# Mutating a minibinder against a bacterial four helix bundle protein

The target is a bacterial four helix bundle protein: MERKNINRGFKKLRVWQDSVSLYVMASDIFVIFPYVLRKTASQAIDSAHSVSRNIAEGYCRRSIKEYLNLLNIALGSCGEFYSCYESFKQAGQINSEQYEKLDQLHYKVENGLISLIKSLQKKLRNGEWEETFELE

The starting minibinder is: SSETEAEKLARLEARMREGKAQMLPLVRKYPAQQTVASTEQDFKQFQDHVAGRAGLDSPAARELKARMNREFVAEAEKIFAEPQ

Predicted complex (target, then binder):
């Protein structure tokens, strides 16, 4: 059976692809945290992962209002992640090179997410959203 | 083209040396909350992570991990022997 369907369309979203890359980067950087920082590292990695999870969940919802709701939750997770790695930098737990890599990709994800939200809000105001739930 | 096994091993070694250089300052920063044993376990977890990402589970990769682990533990033991 073909393993493609309309619900997997979120994989083509650049913001989803970048958010997965952000999760991978967070995992690769914070894996070096010692046991004493493991809970904090896990929470930070989870917040990065939450961005991609909420984008995918929102995409799979039937209505534009539900999609926007999950994207707003994703944006909140994006802010949580920023607070995490900013705090790690100030605490001396990551260096400037690690911080800059995280911040460049996070900025791209955050702006991509904001752009998507604004685009969908415009479609909602203009009545340009076609709700389709039939699996083809 | 595809990366050879030798190239993957060299990249894995470089990543482990980078990780060691990043982990040892954190070991030094939080010595009261760690032991040599817990620090070794942290490094093993890191090694398994980066080897898994590389898709390497050959005898050469296992020998590399073992050698790097011994080097890391020796450095960590020196840190824990320092007066604080």

Every structure and binding effect described here comes from computation, and none has been measured.

## Step 1: S38Q

The starting design is our first reference. Its S38, in helix 2, makes no lasting contact with the target. May I ask whether S38Q is bad news for binding?

Result: Neither good nor bad, as predicted binding stays about the same. The longer glutamine reaches target Y35, but that contact seems to add little. We keep S38.

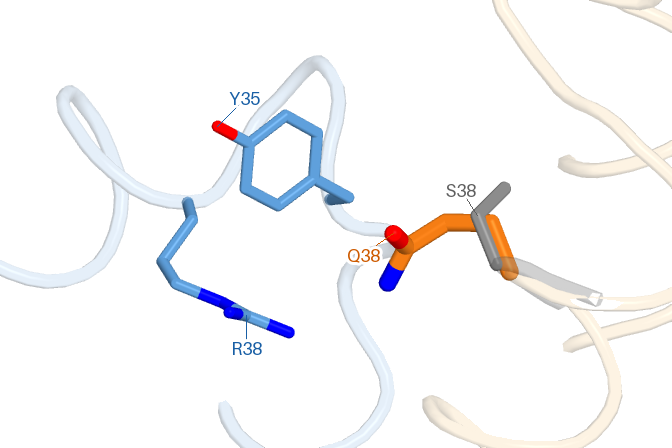
S38Q beside target Y35 and R38, with the old side chain in gray, the new one in orange and target residues in blue. In every panel, a dashed line is a polar contact in that particular model; only those that persist from model to model count as bonds in the text.

## Step 2: Q34Y

Binder Q34 lies in a loop and only grazes target P34. How does Q34Y look for binding?

Result: Very poor; predicted binding deteriorates sharply. The variant cannot be placed reliably on the target, so its contacts are unknown. Perhaps the loop has no room for a bulky ring. Q34 stays.

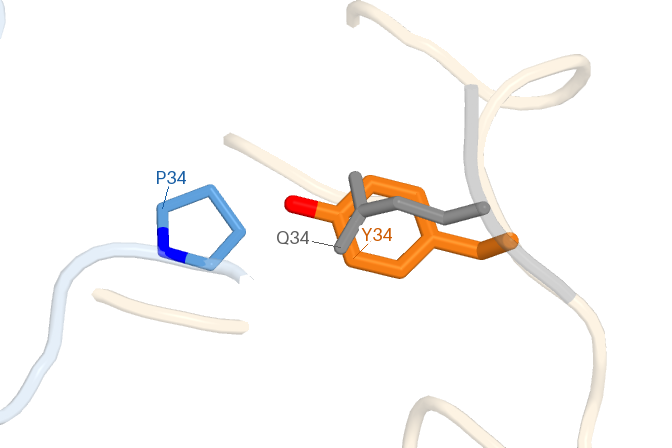
Q34Y shown with target P34.

## Step 3: A21P

A21 sits in the binder's helix 1, without a regular partner on the target. What impact does A21P have on binding strength?

Result: Predicted strength falls steeply, and no dependable binding arrangement emerges. Proline lacks the backbone hydrogen bond donor a helix needs, so it probably distorts the helix that presents binder M23, L26 and Y30. We keep alanine.

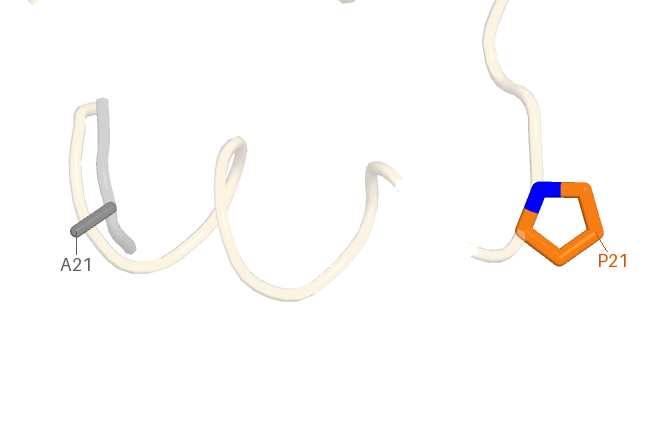
A21P laid onto the earlier design's pose, with no target residue near enough to draw.

## Step 4: L26F

Binder L26, in helix 1, rests against target F33, P34 and Q93. Would L26F disrupt binding?

Result: No, modelled binding looks essentially undisturbed. Phenylalanine keeps those partners and adds target I32 and L37. Touching more residues brings no clear gain, perhaps because leucine already covers this largely hydrophobic patch well enough. The reference is unchanged.

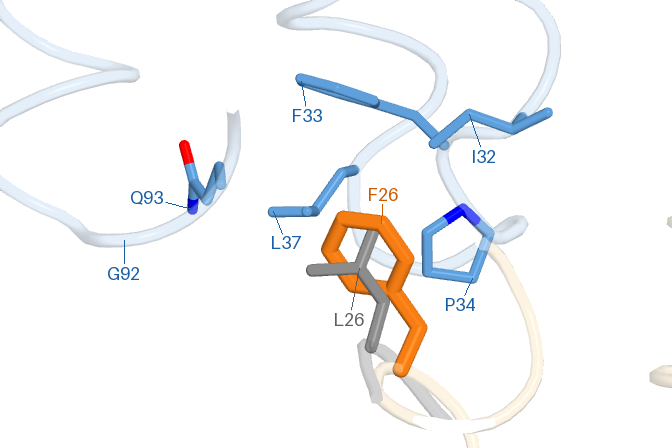
L26F among target I32, F33, P34, L37, G92 and Q93.

## Step 5: R53K

From helix 2, binder R53 forms a salt bridge with target D28. How does R53K change binding?

Result: It erodes predicted binding. Lysine still bridges to target D28, so the contacts alone do not explain the loss. Arginine's longer reach and broad guanidinium group may suit the carboxylate better. R53 stays.

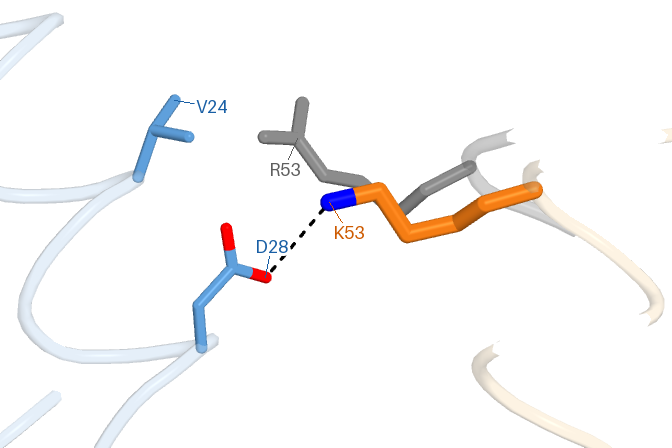
R53K with target V24 and D28.

## Step 6: Y30I

Binder Y30, in helix 1, lies against target V36 and L37 and hydrogen bonds to target Q93. Is Y30I bad news for binding?

Result: Yes, binding is predicted to weaken. The variant's position on the target is uncertain. Isoleucine is hydrophobic but has neither the ring nor the hydroxyl, so it probably cannot do both of tyrosine's jobs. We retain Y30.

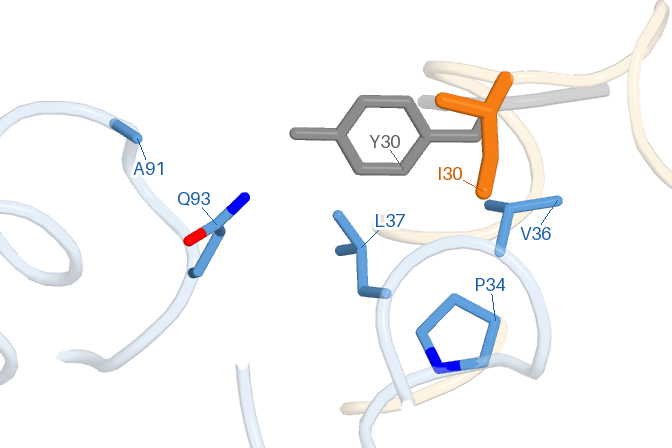
Y30I with target P34, V36, L37, A91 and Q93.

## Step 7: R15E

R15, in the binder's helix 1, hydrogen bonds to the backbone of target D28. How does R15E look for binding?

Result: Poor; computed binding declines, and there is no trustworthy model of the complex. A glutamate side chain cannot donate that hydrogen bond, and its negative charge may be repelled by target D28. Arginine remains.

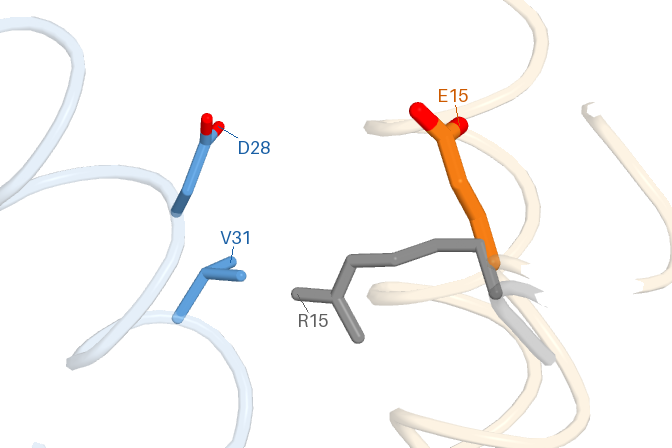
R15E with target D28 and V31.

## Step 8: F46Y

Binder F46, in helix 2, nestles against target V31 and I32. Can you identify the impact of F46Y on binding strength?

Result: Predicted strength decreases. Tyrosine keeps both partners, binder R15 gains a salt bridge to target D28, and binder Q22 now touches and hydrogen bonds to target Q98. These gains leave the decline unexplained, though placing a polar hydroxyl by a hydrophobic patch may be costly. We keep F46.

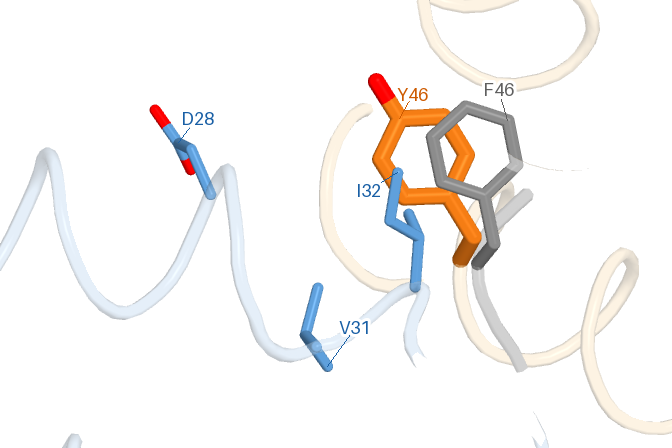
F46Y beside target D28, V31 and I32.

## Step 9: Q45H

Next door in helix 2, binder Q45 hydrogen bonds to target R38. Would Q45H disrupt binding?

Result: No, it enhances predicted binding. Histidine lies against target R38 in place of the hydrogen bond. A flat ring against arginine may be worth more than a flexible polar link that competes with water. Q45H is carried forward in the new reference.

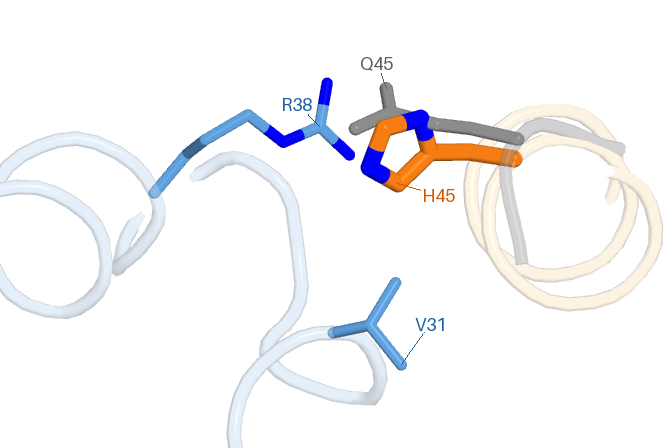
Q45H with target V31 and R38.

## Step 10: P31A

Binder P31 sits in the loop just after helix 1 and has no persistent contact with the target. Briefly, how does P31A change binding?

Result: It boosts predicted binding greatly. Alanine has no regular target partner either, but nearby contacts shift. Binder L26 gains target I32, binder Y30 gains target P34, and binder Q34 hydrogen bonds to the backbone of target Y35, while binder Q33 lets go of target V36.

Removing proline's backbone constraint probably lets the loop and the helix end settle more snugly on the target. The reference now carries Q45H and P31A.

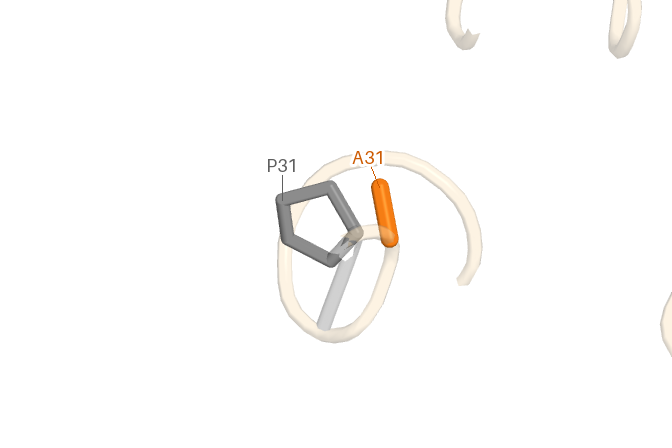
P31A, with no target residue close enough to show.

## Step 11: L26F alongside Q45H and P31A

In this reference, binder L26 touches target I32 as well as F33, P34 and Q93. Is L26F bad news for binding in this setting?

Result: Yes, here it lowers predicted binding. Phenylalanine meets the same partners, but binder Q34 loses a hydrogen bond to the backbone of target V36. The ring, tolerated in step 4, may now nudge the rearranged loop. A mutation's effect can depend on the rest of the design. L26 stays.

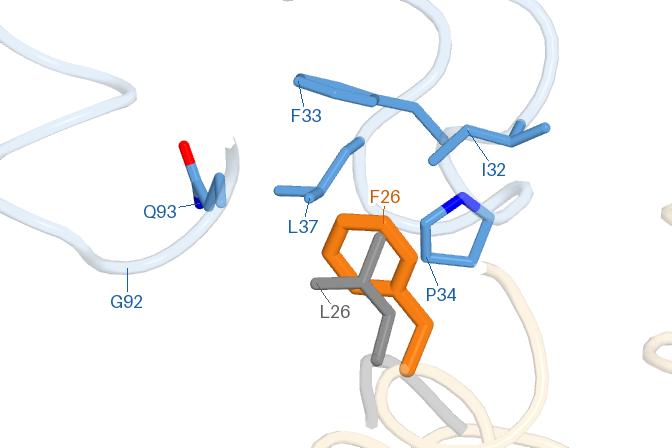
L26F with target I32, F33, P34, L37, G92 and Q93.

## Step 12: K29R

Binder K29, in helix 1, hydrogen bonds to the backbone of target A91. How does K29R look for binding?

Result: Unremarkable, with predicted binding about unchanged. Arginine preserves the bond and also leans on target G92. Either positive side chain seems adequate as a donor, and we keep lysine.

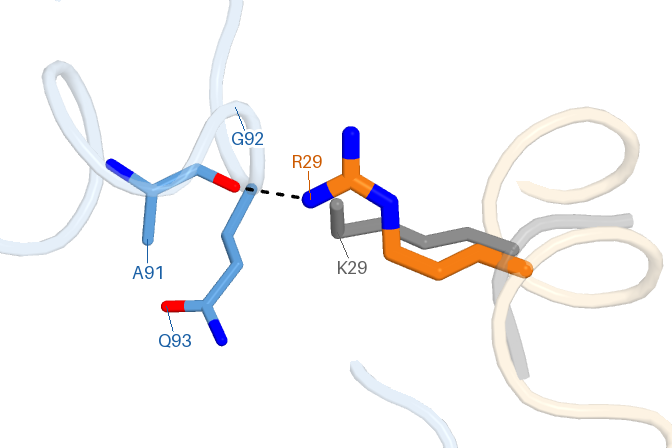
K29R near target A91, G92 and Q93.

## Step 13: G19A

G19, in the binder's helix 1, does not consistently touch the target. What is the impact of G19A on binding strength?

Result: Computed strength decreases. The added methyl group just brushes target I32, which binder Q22 now contacts too. Meanwhile binder L26 loses target I32, and binder F46 loses target V31. Even this small addition seems to unsettle the hydrophobic core of the interface, so glycine remains.

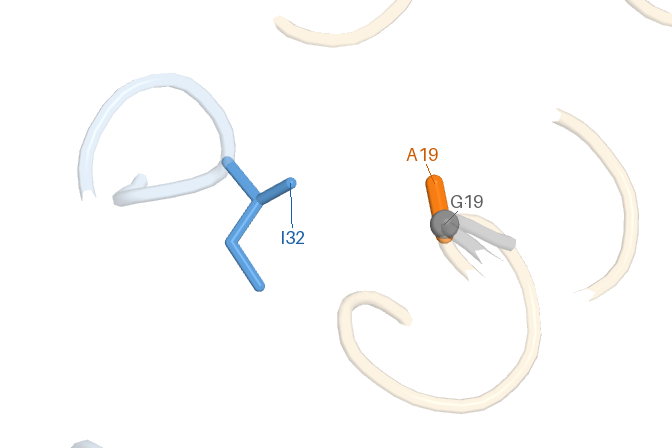
G19A beside target I32.

## Step 14: S2G

Binder S2 lies in the loop at the start of the chain, with no stable target contact. Would S2G disrupt binding?

Result: No, predicted binding is much the same. Glycine does not engage the target either, so extra flexibility here probably matters little. The reference keeps S2.

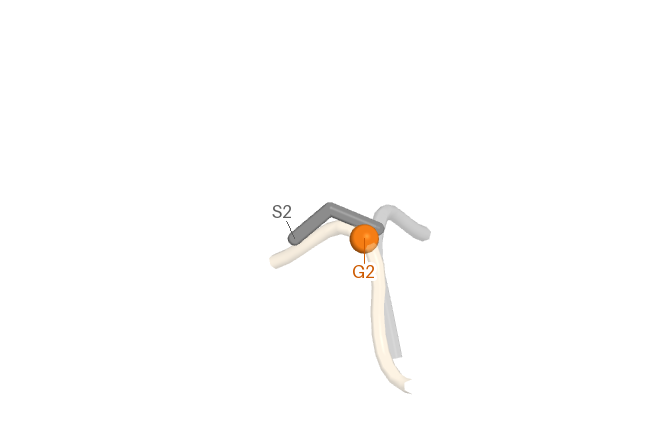
S2G, with no target residue within drawing distance.

## Step 15: A37E

A37, in the binder's helix 2, lacks a consistent target partner. Can you say briefly how A37E changes binding?

Result: It leaves modelled binding roughly as is. Glutamate finds no partner either, and its charge presumably faces water. We keep A37.

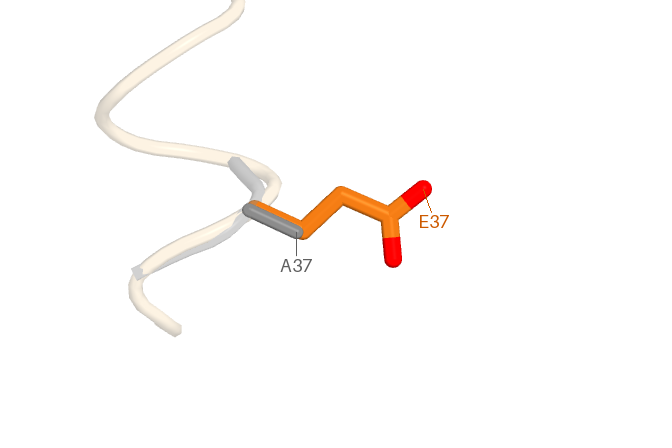
A37E, with no target residue near enough to appear.

## Step 16: A10R

Binder A10, in helix 1, makes no sustained contact with the target. Would you call A10R bad news for binding?

Result: No, it is neither good nor bad for predicted binding. Despite its length, arginine gains no firm contact, which suggests that the position lies outside the interface. A10 stays.

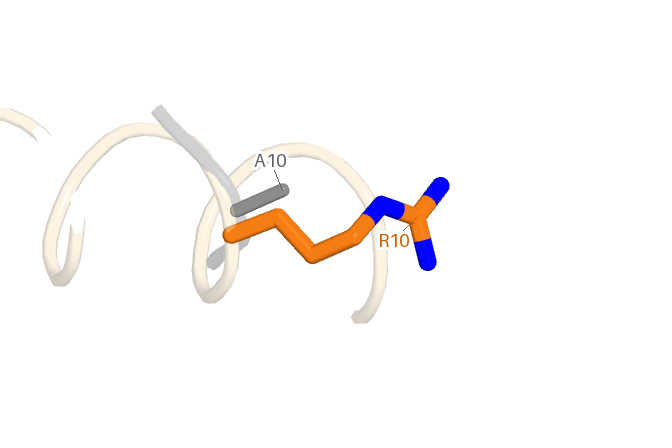
A10R, with no target residue close enough to include.

## The best design

The best design carries Q45H and P31A and is predicted to bind far better than the start, with a confidently modelled interface.

Its sequence is: SSETEAEKLARLEARMREGKAQMLPLVRKYAAQQTVASTEQDFKHFQDHVAGRAGLDSPAARELKARMNREFVAEAEKIFAEPQ

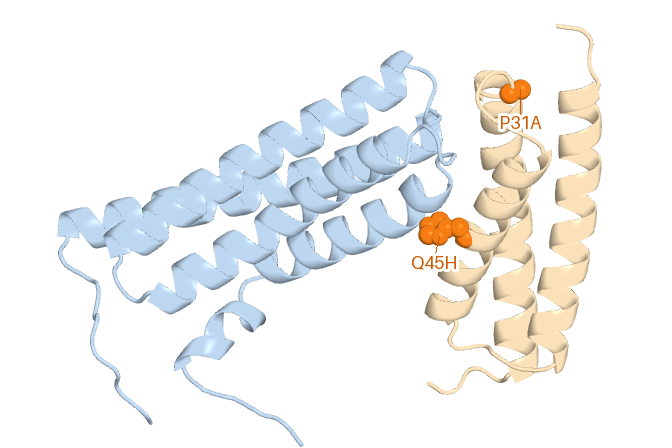
The whole final complex, with the target in pale blue, the binder in pale orange and the side chains changed by Q45H and P31A as orange spheres.

## What does this target want from a binder?

The predictions favor a close hydrophobic fit along target V31 to L37, supplied by binder M23, L26, Y30 and F46. Among the residues tried, they prefer phenylalanine at 46, tyrosine at 30, where it also bonds to target Q93, and leucine at 26 in the final setting. Glycine at binder 19 and alanine at binder 31 appear to support this fit indirectly.

Around that core, they favor arginines at binder 15 and 53 facing target D28, histidine at binder 45 against target R38, and glutamine at binder 34 bonding to the backbone of target Y35 and V36. Lysine or arginine serves at binder 29. Binder D42 forms a salt bridge with target R38, and binder H49 hydrogen bonds to target D28, although these binder positions, like M23, are untested.

The predictions argue against proline within helix 1, extra bulk at binder 19, 26 or 34, a hydroxyl at binder 46, and a negative charge at binder 15, next to target D28.